# Antibody Fv variants against a Rhizobium CheY-like protein

The target was a response regulator CheY-like domain-containing protein from Rhizobium.

Target sequence: MSDIVDTRAGATKVLVVEDEFFIADELRRKLTAAGLQVLGPVSSNERALDLLEQDRPDVAVLDVHLGEARVTAVAAKLRQLNVPIVLATASLAHELASDPVLAGAVILEKPTDFGLLIETVRRAVK

Starting Fv: VH: QVQLVQSGAEVKKPGASVKVSCKASGYDFLLSQMHWVRQAPGQGLEWMGYIQALNSLTSYHQNFKDRVTMTRDTSISTAYMELSRLRSDDTAVYYCARTNGLGGGIGAFDIWGQGTTVTVSS VL: DIVMSQSPSSLSASVGDRVTITCKSSQSLYLDDLDKNGLAWYQQKPGKSPKLLIYWASTRASGVPDRFSGSGSGTDFTLTISSLQPEDFATYYCQQVYSSWTFGQGTKLEIK

Co-folded model of the target and the binder:
Amino acid sequence: MSDIVDTRAGATKVLVVEDEFFIADELRRKLTAAGLQVLGPVSSNERALDLLEQDRPDVAVLDVHLGEARVTAVAAKLRQLNVPIVLATASLAHELASDPVLAGAVILEKPTDFGLLIETVRRAVK
Amino acid sequence: QVQLVQSGAEVKKPGASVKVSCKASGYDFLLSQMHWVRQAPGQGLEWMGYIQALNSLTSYHQNFKDRVTMTRDTSISTAYMELSRLRSDDTAVYYCARTNGLGGGIGAFDIWGQGTTVTVSS
Amino acid sequence: DIVMSQSPSSLSASVGDRVTITCKSSQSLYLDDLDKNGLAWYQQKPGKSPKLLIYWASTRASGVPDRFSGSGSGTDFTLTISSLQPEDFATYYCQQVYSSWTFGQGTKLEIK
């Protein structure tokens, strides 16, 4: 008897916004291996906003800087949707305190501790 | 049931240090930021800084950054604020306060500790 | 830092009066992407810790009576108590949550 069940049916959906390819791909692989469904990864505010028009994530993992832009527009939309935000960033806490949309969000320093990231994502959706 | 309970009053001499504790209960301590605010007698509220409990990330106000250290112990859901090289004008009530930082929250301090009176006198 | 200025510094009023307290910031607190202002109001009774009344300039916190309301945008904000009650004797603080967390100097409300 073959009982192949997609264990990700109804899985927690995680939006990933990250513009560095190898980091984005590693996030996707690690989150997927932990049983989470990844939306994206996408590398820009515009692409992330397009995804949000079609699907609502349970939590988002955002890099603060997307090239020369900040992730502020996506973060604002996620707050409107009441979607928890986890920032995975090299940016300093006081730098983020100066961005009113990002201030007070949960911050994980790069290089990312994936065990901590996965735990943080799971706590955030509870 | 959400509450922050702080350590008792302290009397210190100039030049000493004080370490105030703030024990959290009724919520997920790791996913919040703990802020520290002080109030000198008859004065207003002065923000000192915060610590993110998850990873000890801190941000200190310029006026305190060379004298304050904020830490936490996740095993007992407790945050600490240590202020060194105390002066008489550090006499104040010290409060801990949280933001519920999941998804950016409301940005404001929705739960406060009861305050800890620190008196600095020679 | 964003400087927050409250007025008046103190006032006396009678039970049943309508009271207004103003708060001005040195720069706009308006958040375009959220269509919100990063401004909060707190009540502090003597010997007690502050209590959140209003956030996002106009949203009442849970359990706060309807007589408390907040208004304003940009740099000018107002807290209104529509019918003053004896338990409203307190000091009131505005706070910007736009960037950093600075407070106004406070307004002491005395009730006879």
């Amino acid at each position: 008897m073959s009982d192949i069940v997609d264990t990700r049916a109804g899985a927690t959906k995680v939006l990933v916004v990250e513009d560095e390819f190898f980091i984005a791909d590693e996030l996707r692989r690690k989150l997927t291996a932990a049983g989470l469904q990844v939306l994206g990864p996408v590398s820009s505010n515009e692409r992330a906003l397009d995804l949000l028009e079609q699907d609502r994530p349970d939590v988002a993992v955002l890099d603060v800087h997307l090239g020369e832009a900040r992730v502020t527009a996506v973060a604002a939309k996620l707050r409107q949707l009441n979607v928890p935000i986890v920032l995975a960033t090299a940016s300093l806490a006081h730098e983020l305190a100066s961005d009113p949309v990002l201030a007070g969000a949960v911050i994980l320093e790069k290089p990312t501790d994936f065990g901590l990231l996965i735990e943080t994502v799971r706590r955030a959706v509870k | 049931q959400v509450q922050l309970v702080q350590s008792g009053a302290e009397v210190k001499k100039p030049g000493a240090s004080v370490k105030v504790s703030c024990k959290a209960s009724g919520y997920d301590f790791l996913l919040s930021q703990m802020h520290w605010v002080r109030q000198a007698p008859g004065q207003g509220l002065e923000w000192m800084g915060y610590i993110q409990a998850l990873n000890s990330l801190t941000s200190y106000h310029q006026n305190f950054k060379d004298r304050v250290t904020m830490t936490r112990d996740t095993s007992i859901s407790t945050a600490y604020m240590e202020l060194s090289r105390l002066r008489s004008d550090d006499t104040a009530v010290y409060y801990c306060a949280r933001t519920n930082g999941l998804g950016g929250g409301i940005g404001a301090f929705d739960i406060w500790g009861q305050g800890t009176t620190v008196t600095v006198s020679s | 830092d964003i400087v927050m200025s409250q007025s008046p510094s103190s006032l006396s009023a009678s039970v049943g009066d309508r009271v207004t307290i103003t708060c001005k910031s040195s720069q706009s607190l308006y958040l375009d992407d959220l269509d919100k202002n990063g401004l909060a109001w707190y009540q502090q009774k003597p010997g007690k810790s502050p209590k959140l009344l209003i956030y996002w300039a106009s949203t009442r916190a849970s359990g706060v009576p309807d007589r408390f309301s907040g208004s304003g945008s940009g740099t000018d904000f107002t807290l209104t108590i529509s019918s003053l009650q004896p338990e409203d004797f307190a000091t009131y603080y505005c706070q910007q949550v736009y960037s950093s967390w600075t407070f106004g100097q406070g307004t002491k409300l005395e009730i006879k």

All structures and binding effects described here were predicted computationally, and none was measured.

## CDR-H2 and the light-chain loops

For heavy L54K (each chain numbered sequentially), the prediction was that binding went down. In the parent sequence, heavy Leu54 of CDR-H2 lay against target Leu108, Leu116 and Thr120, where a strand meets a helix. The mutant could not be placed reliably, but this largely nonpolar patch probably suited a charged lysine poorly.

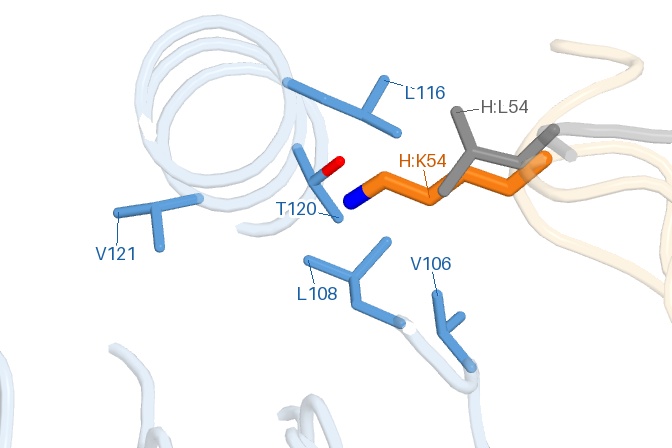
Heavy L54K is overlaid on the parent pose near target Val106, Leu108, Leu116, Thr120 and Val121, with the old side chain gray, the new one orange and the target residues blue. Only one of the repeated predictions is pictured each time, with dashes for its possible hydrogen bonds; a bond that most other predictions lack is treated as absent in the text.

With the parent sequence as the baseline, heavy N55D + light S99G lowered predicted affinity. Heavy Asn55 had hydrogen-bonded to the backbone of target Ile107, while light Ser99 of CDR-L3 only grazed target Ala97 and Ser98. The new contacts were uncertain. Losing the amide donor of asparagine may have broken the backbone bond, although neither mutation was tested alone.

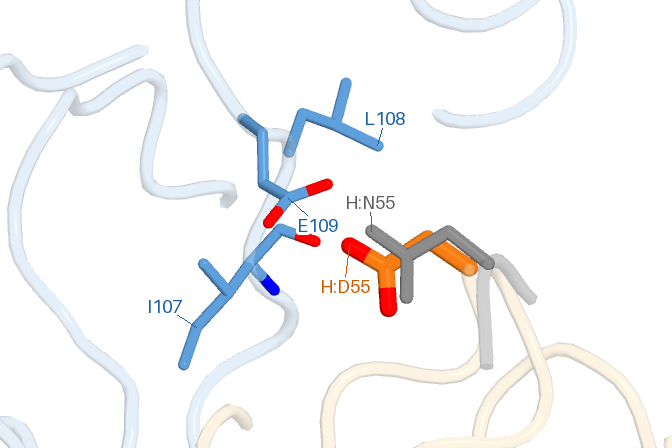
Heavy N55D is overlaid on the parent pose beside target Ile107, Leu108 and Glu109.

The modelled effect of light L34Y on binding was negative. Light Leu34 of CDR-L1 had rested on Ala76 in a target helix. No dependable pose emerged for the mutant, whose longer, rigid tyrosine may have fitted less easily against the helix surface.

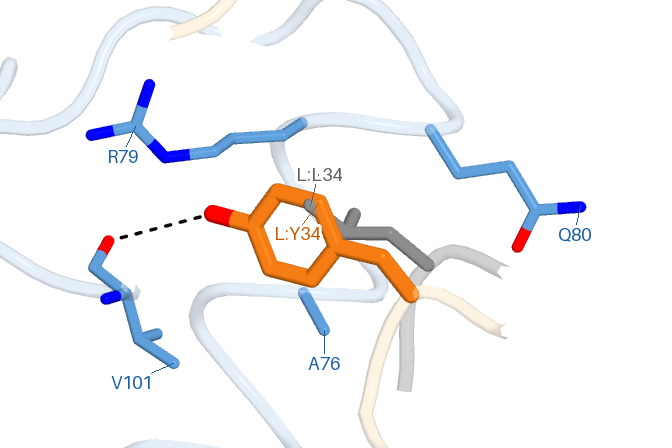
Light L34Y is shown with target Ala76, Arg79, Gln80 and Val101.

## CDR-H1 and CDR-H2 along the target strand

As for heavy L57V, the mutant was predicted to bind more loosely. Heavy Leu57 of CDR-H2 had touched target Ala93, Ile107 and Glu109. Valine is also hydrophobic but is shorter, so it may have failed to reach this surface, although its position was unresolved.

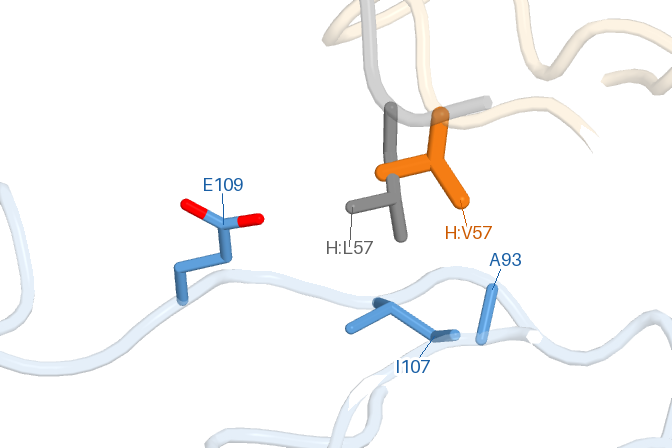
Heavy L57V is shown with target Ala93, Ile107 and Glu109.

For heavy Q33N, computed binding was down. Heavy Gln33 of CDR-H1 had lain against Gly104 in a target loop. The mutant's geometry was uncertain, but asparagine keeps the amide on a shorter side chain, which suggested that reach mattered.

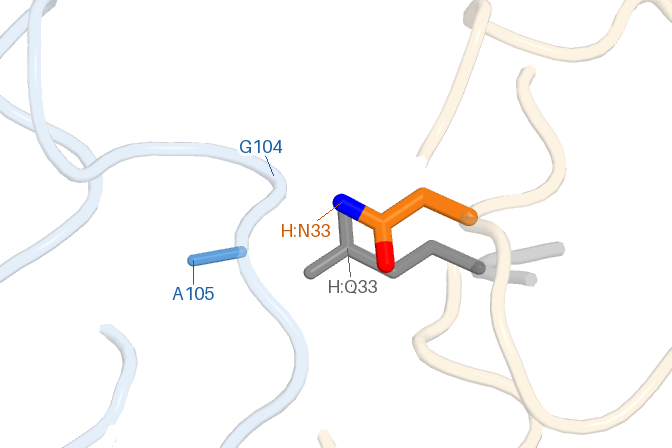
Heavy Q33N is shown with target Gly104 and Ala105.

Relative to the parent sequence, heavy L30F + heavy Q33W reduced expected affinity. Heavy Leu30 had contacted target Arg123, and heavy Gln33 target Gly104. The two aromatic side chains may have crowded CDR-H1 against the target, but without a trustworthy pose or separate mutants the loss could not be assigned to either.

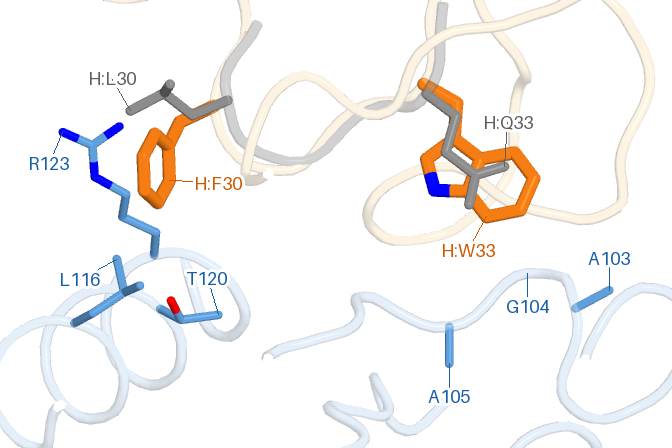
Heavy L30F + heavy Q33W is shown with target Ala103, Gly104, Ala105, Leu116, Thr120 and Arg123.

The predicted effect of heavy L54I on binding was positive, and this mutant became the parent sequence. Heavy Ile54 kept the contacts with target Leu116 and Thr120 but lost that with Leu108, so the contacts alone did not explain the gain. Together with the lysine result, it suggested a site that prefers a nonpolar side chain and is sensitive to its branching.

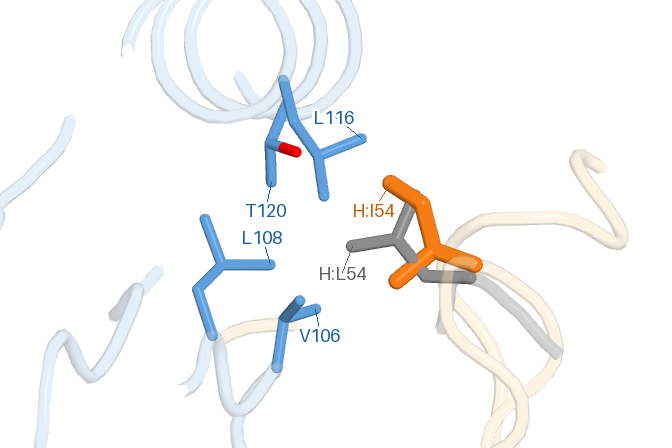
Heavy L54I is shown with target Val106, Leu108, Leu116 and Thr120.

## The target surface from Pro100 to the strand

Turning to light G38F, the mutant was modelled to bind about as tightly as the parent sequence, which was retained. Light Gly38 of CDR-L1 had made no persistent target contact, whereas phenylalanine met target Pro100. Light Leu31 gained a contact with target Val101, and light Asp33 traded its contact with target Thr72 for a backbone hydrogen bond to target Gln80. Heavy Gln33 shifted its hydrogen bond from the backbone of target Ala105 to that of Ala103, and light Trp101 lost target Ala97. These gains and losses may have cancelled.

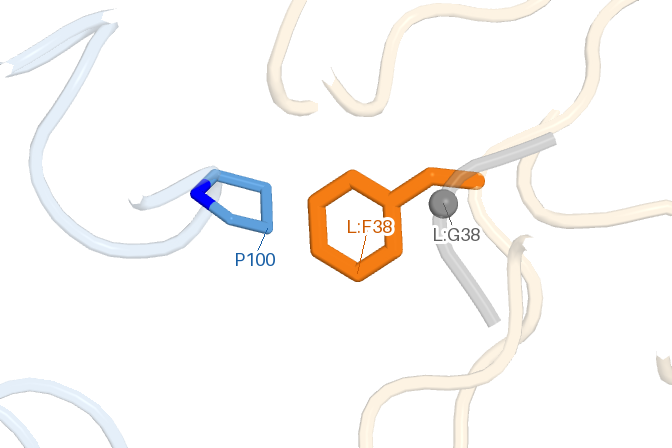
Light G38F is shown with target Pro100.

For heavy L57Q, predicted binding was sharply down. Heavy Leu57 had again covered target Ala93, Ile107 and Glu109, and the glutamine could not be positioned with confidence. Glutamine has ample length but a polar tip, so this result and that for valine suggested a need for both reach and hydrophobicity.

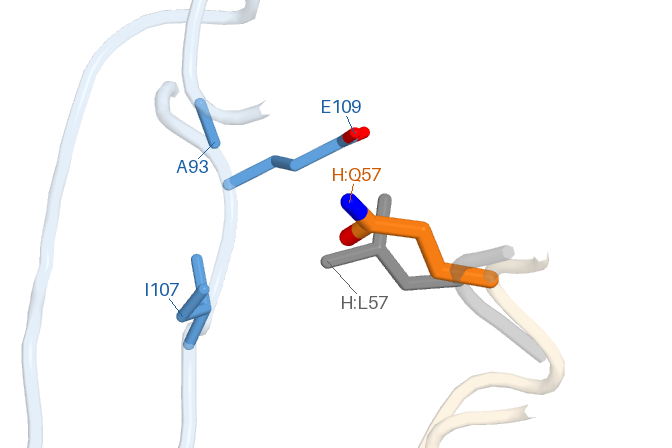
Heavy L57Q is shown with target Ala93, Ile107 and Glu109.

Against the parent sequence now carrying heavy Ile54, heavy Q33N greatly lowered computed affinity. In this background, heavy Gln33 both touched target Gly104 and hydrogen-bonded to the backbone of target Ala105. The shorter amide plausibly could not span that gap, although no reliable structure was available to confirm this.

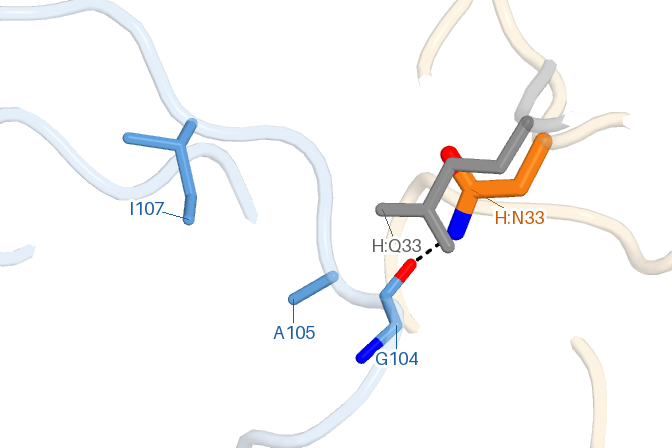
Heavy Q33N is shown with target Gly104, Ala105 and Ile107.

The expected effect of heavy Q33N + heavy I54V on binding was strongly negative. Both mutations shortened contacting side chains: heavy Gln33 at target Gly104 and Ala105, and heavy Ile54 at target Leu116 and Thr120. The resulting pose was uncertain. Because heavy Q33N alone had already produced a large predicted loss, the contribution of valine could not be judged.

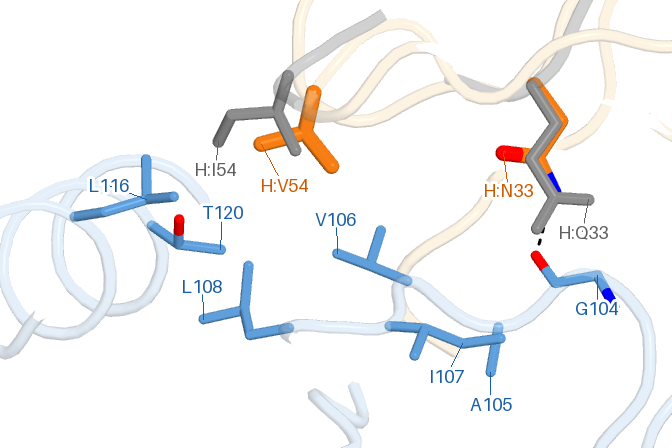
Heavy Q33N + heavy I54V is shown with target Gly104 through Leu108, Leu116 and Thr120.

## CDR-H3 and the neighboring light chain

In the case of heavy T99F + heavy G107F, the mutant was predicted to bind far more tightly and became the parent sequence. Within CDR-H3, heavy Thr99 had only brushed target Gly104, and heavy Gly107 had lacked a stable contact. Heavy Phe99 now lay on target Gly104, and heavy Phe107 on target Arg79. Flat rings can cover the exposed backbone at a glycine and lie along an arginine side chain, which may explain the pair's benefit.

Backbone hydrogen bonds also appeared from heavy Gly104 to target Asn82 and from light Asp33 to target Gln80. Light Asp33 moved from target Thr72 to Ala76, while heavy Gln33 lost its contacts with target Gly104 and Ala105.

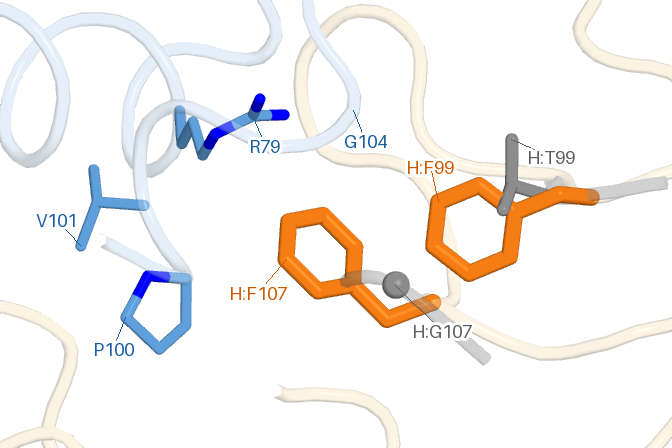
Heavy T99F + heavy G107F is shown with target Arg79, Pro100, Val101 and Gly104.

With this parent sequence as the baseline, light G38F raised predicted affinity and was carried forward. Phenylalanine again reached target Pro100 where glycine had not, pairing an aromatic ring with proline's nonpolar ring. Light Leu31 shifted from target Pro100 to Val101, heavy Leu31 gained target Val106, and light Asp33 lost target Ala76. Since the same mutation had been neutral earlier, its value apparently depended on the altered CDR-H3.

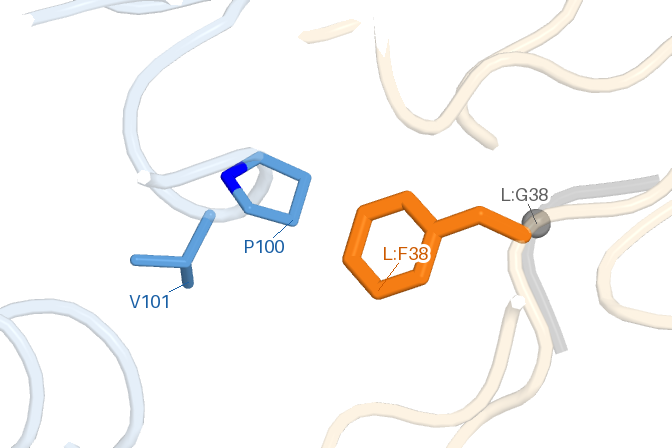
Light G38F is shown with target Pro100 and Val101.

The computed effect of light L31V + light S99F on binding was negative. Light Val31 touched target Pro100 in place of Val101, and light Phe99 met target Ser98, whereas serine had only skimmed target Ala97. Heavy Leu57 gained target Ala93 and Glu109, but heavy Leu31 lost target Val106 and heavy Phe99 lost target Ala103. The lost nonpolar packing may have outweighed the new contacts, though the two mutations were not separated.

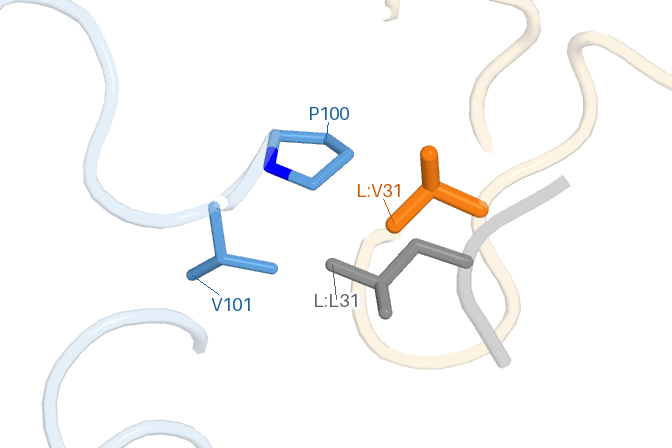
Light L31V is shown with target Pro100 and Val101.

Regarding heavy F99V, the mutant was expected to bind far more loosely. Heavy Phe99 had covered target Ala103 and Gly104, and the valine mutant had no well-defined pose. Valine resembles the original threonine in size and shape, suggesting that hydrophobicity alone was insufficient and that the ring's reach or flat face mattered.

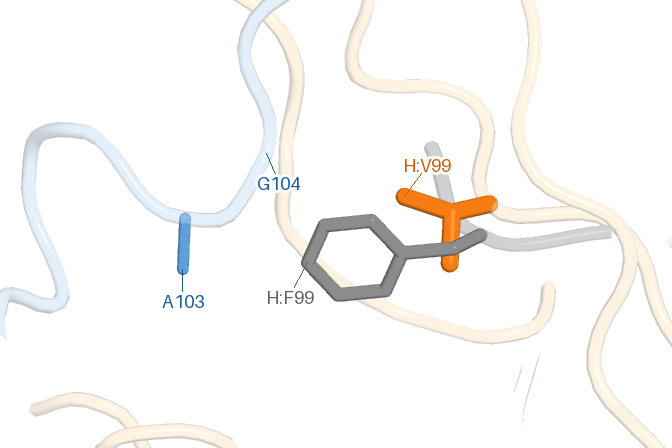
Heavy F99V is shown with target Ala103 and Gly104.

## The assembled interface

The best design carried heavy L54I + heavy T99F + heavy G107F + light G38F. It had a confidently modelled interface and was predicted to bind far better than the starting Fv.

Final Fv: VH: QVQLVQSGAEVKKPGASVKVSCKASGYDFLLSQMHWVRQAPGQGLEWMGYIQAINSLTSYHQNFKDRVTMTRDTSISTAYMELSRLRSDDTAVYYCARFNGLGGGIFAFDIWGQGTTVTVSS VL: DIVMSQSPSSLSASVGDRVTITCKSSQSLYLDDLDKNFLAWYQQKPGKSPKLLIYWASTRASGVPDRFSGSGSGTDFTLTISSLQPEDFATYYCQQVYSSWTFGQGTKLEIK

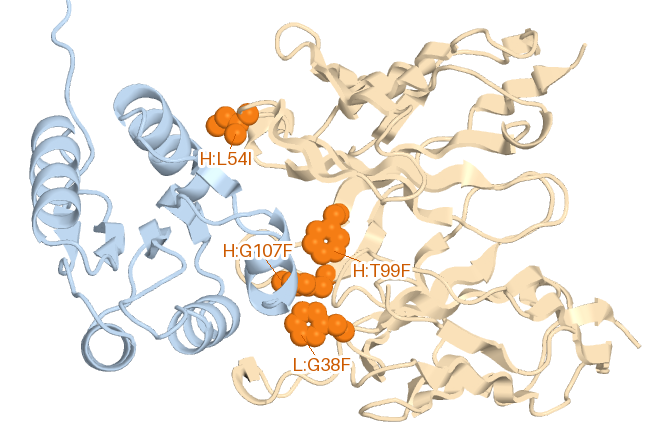
The whole final complex is shown with the target pale blue, the binder pale orange and the side chains that differ from the start as orange spheres.

The predictions favored aromatic side chains over the target surface around Arg79, Pro100, Ala103 and Gly104. Heavy Phe99 was strongly preferred to valine, heavy Phe107 was introduced only alongside it, and light Phe38 helped once both were present. In CDR-H2, they favored aliphatic side chains of the right shape and length: heavy Ile54 against target Leu116 and Thr120, and heavy Leu57 against target Ile107.

The favored design also held polar contacts. The amides of heavy Gln52 and Asn55 bonded to the backbone of target Ile107, heavy Asp28 formed a salt bridge with target Arg123, and the backbones of heavy Gly101, Gly103 and Gly104 bonded to target Arg79 or Asn82.

The predictions argued against lysine at heavy 54, shorter or polar residues at heavy 57, tyrosine at light 34 and small branched residues at heavy 99. They also preferred glutamine to asparagine at heavy 33, although this was examined only before CDR-H3 gained its aromatic rings.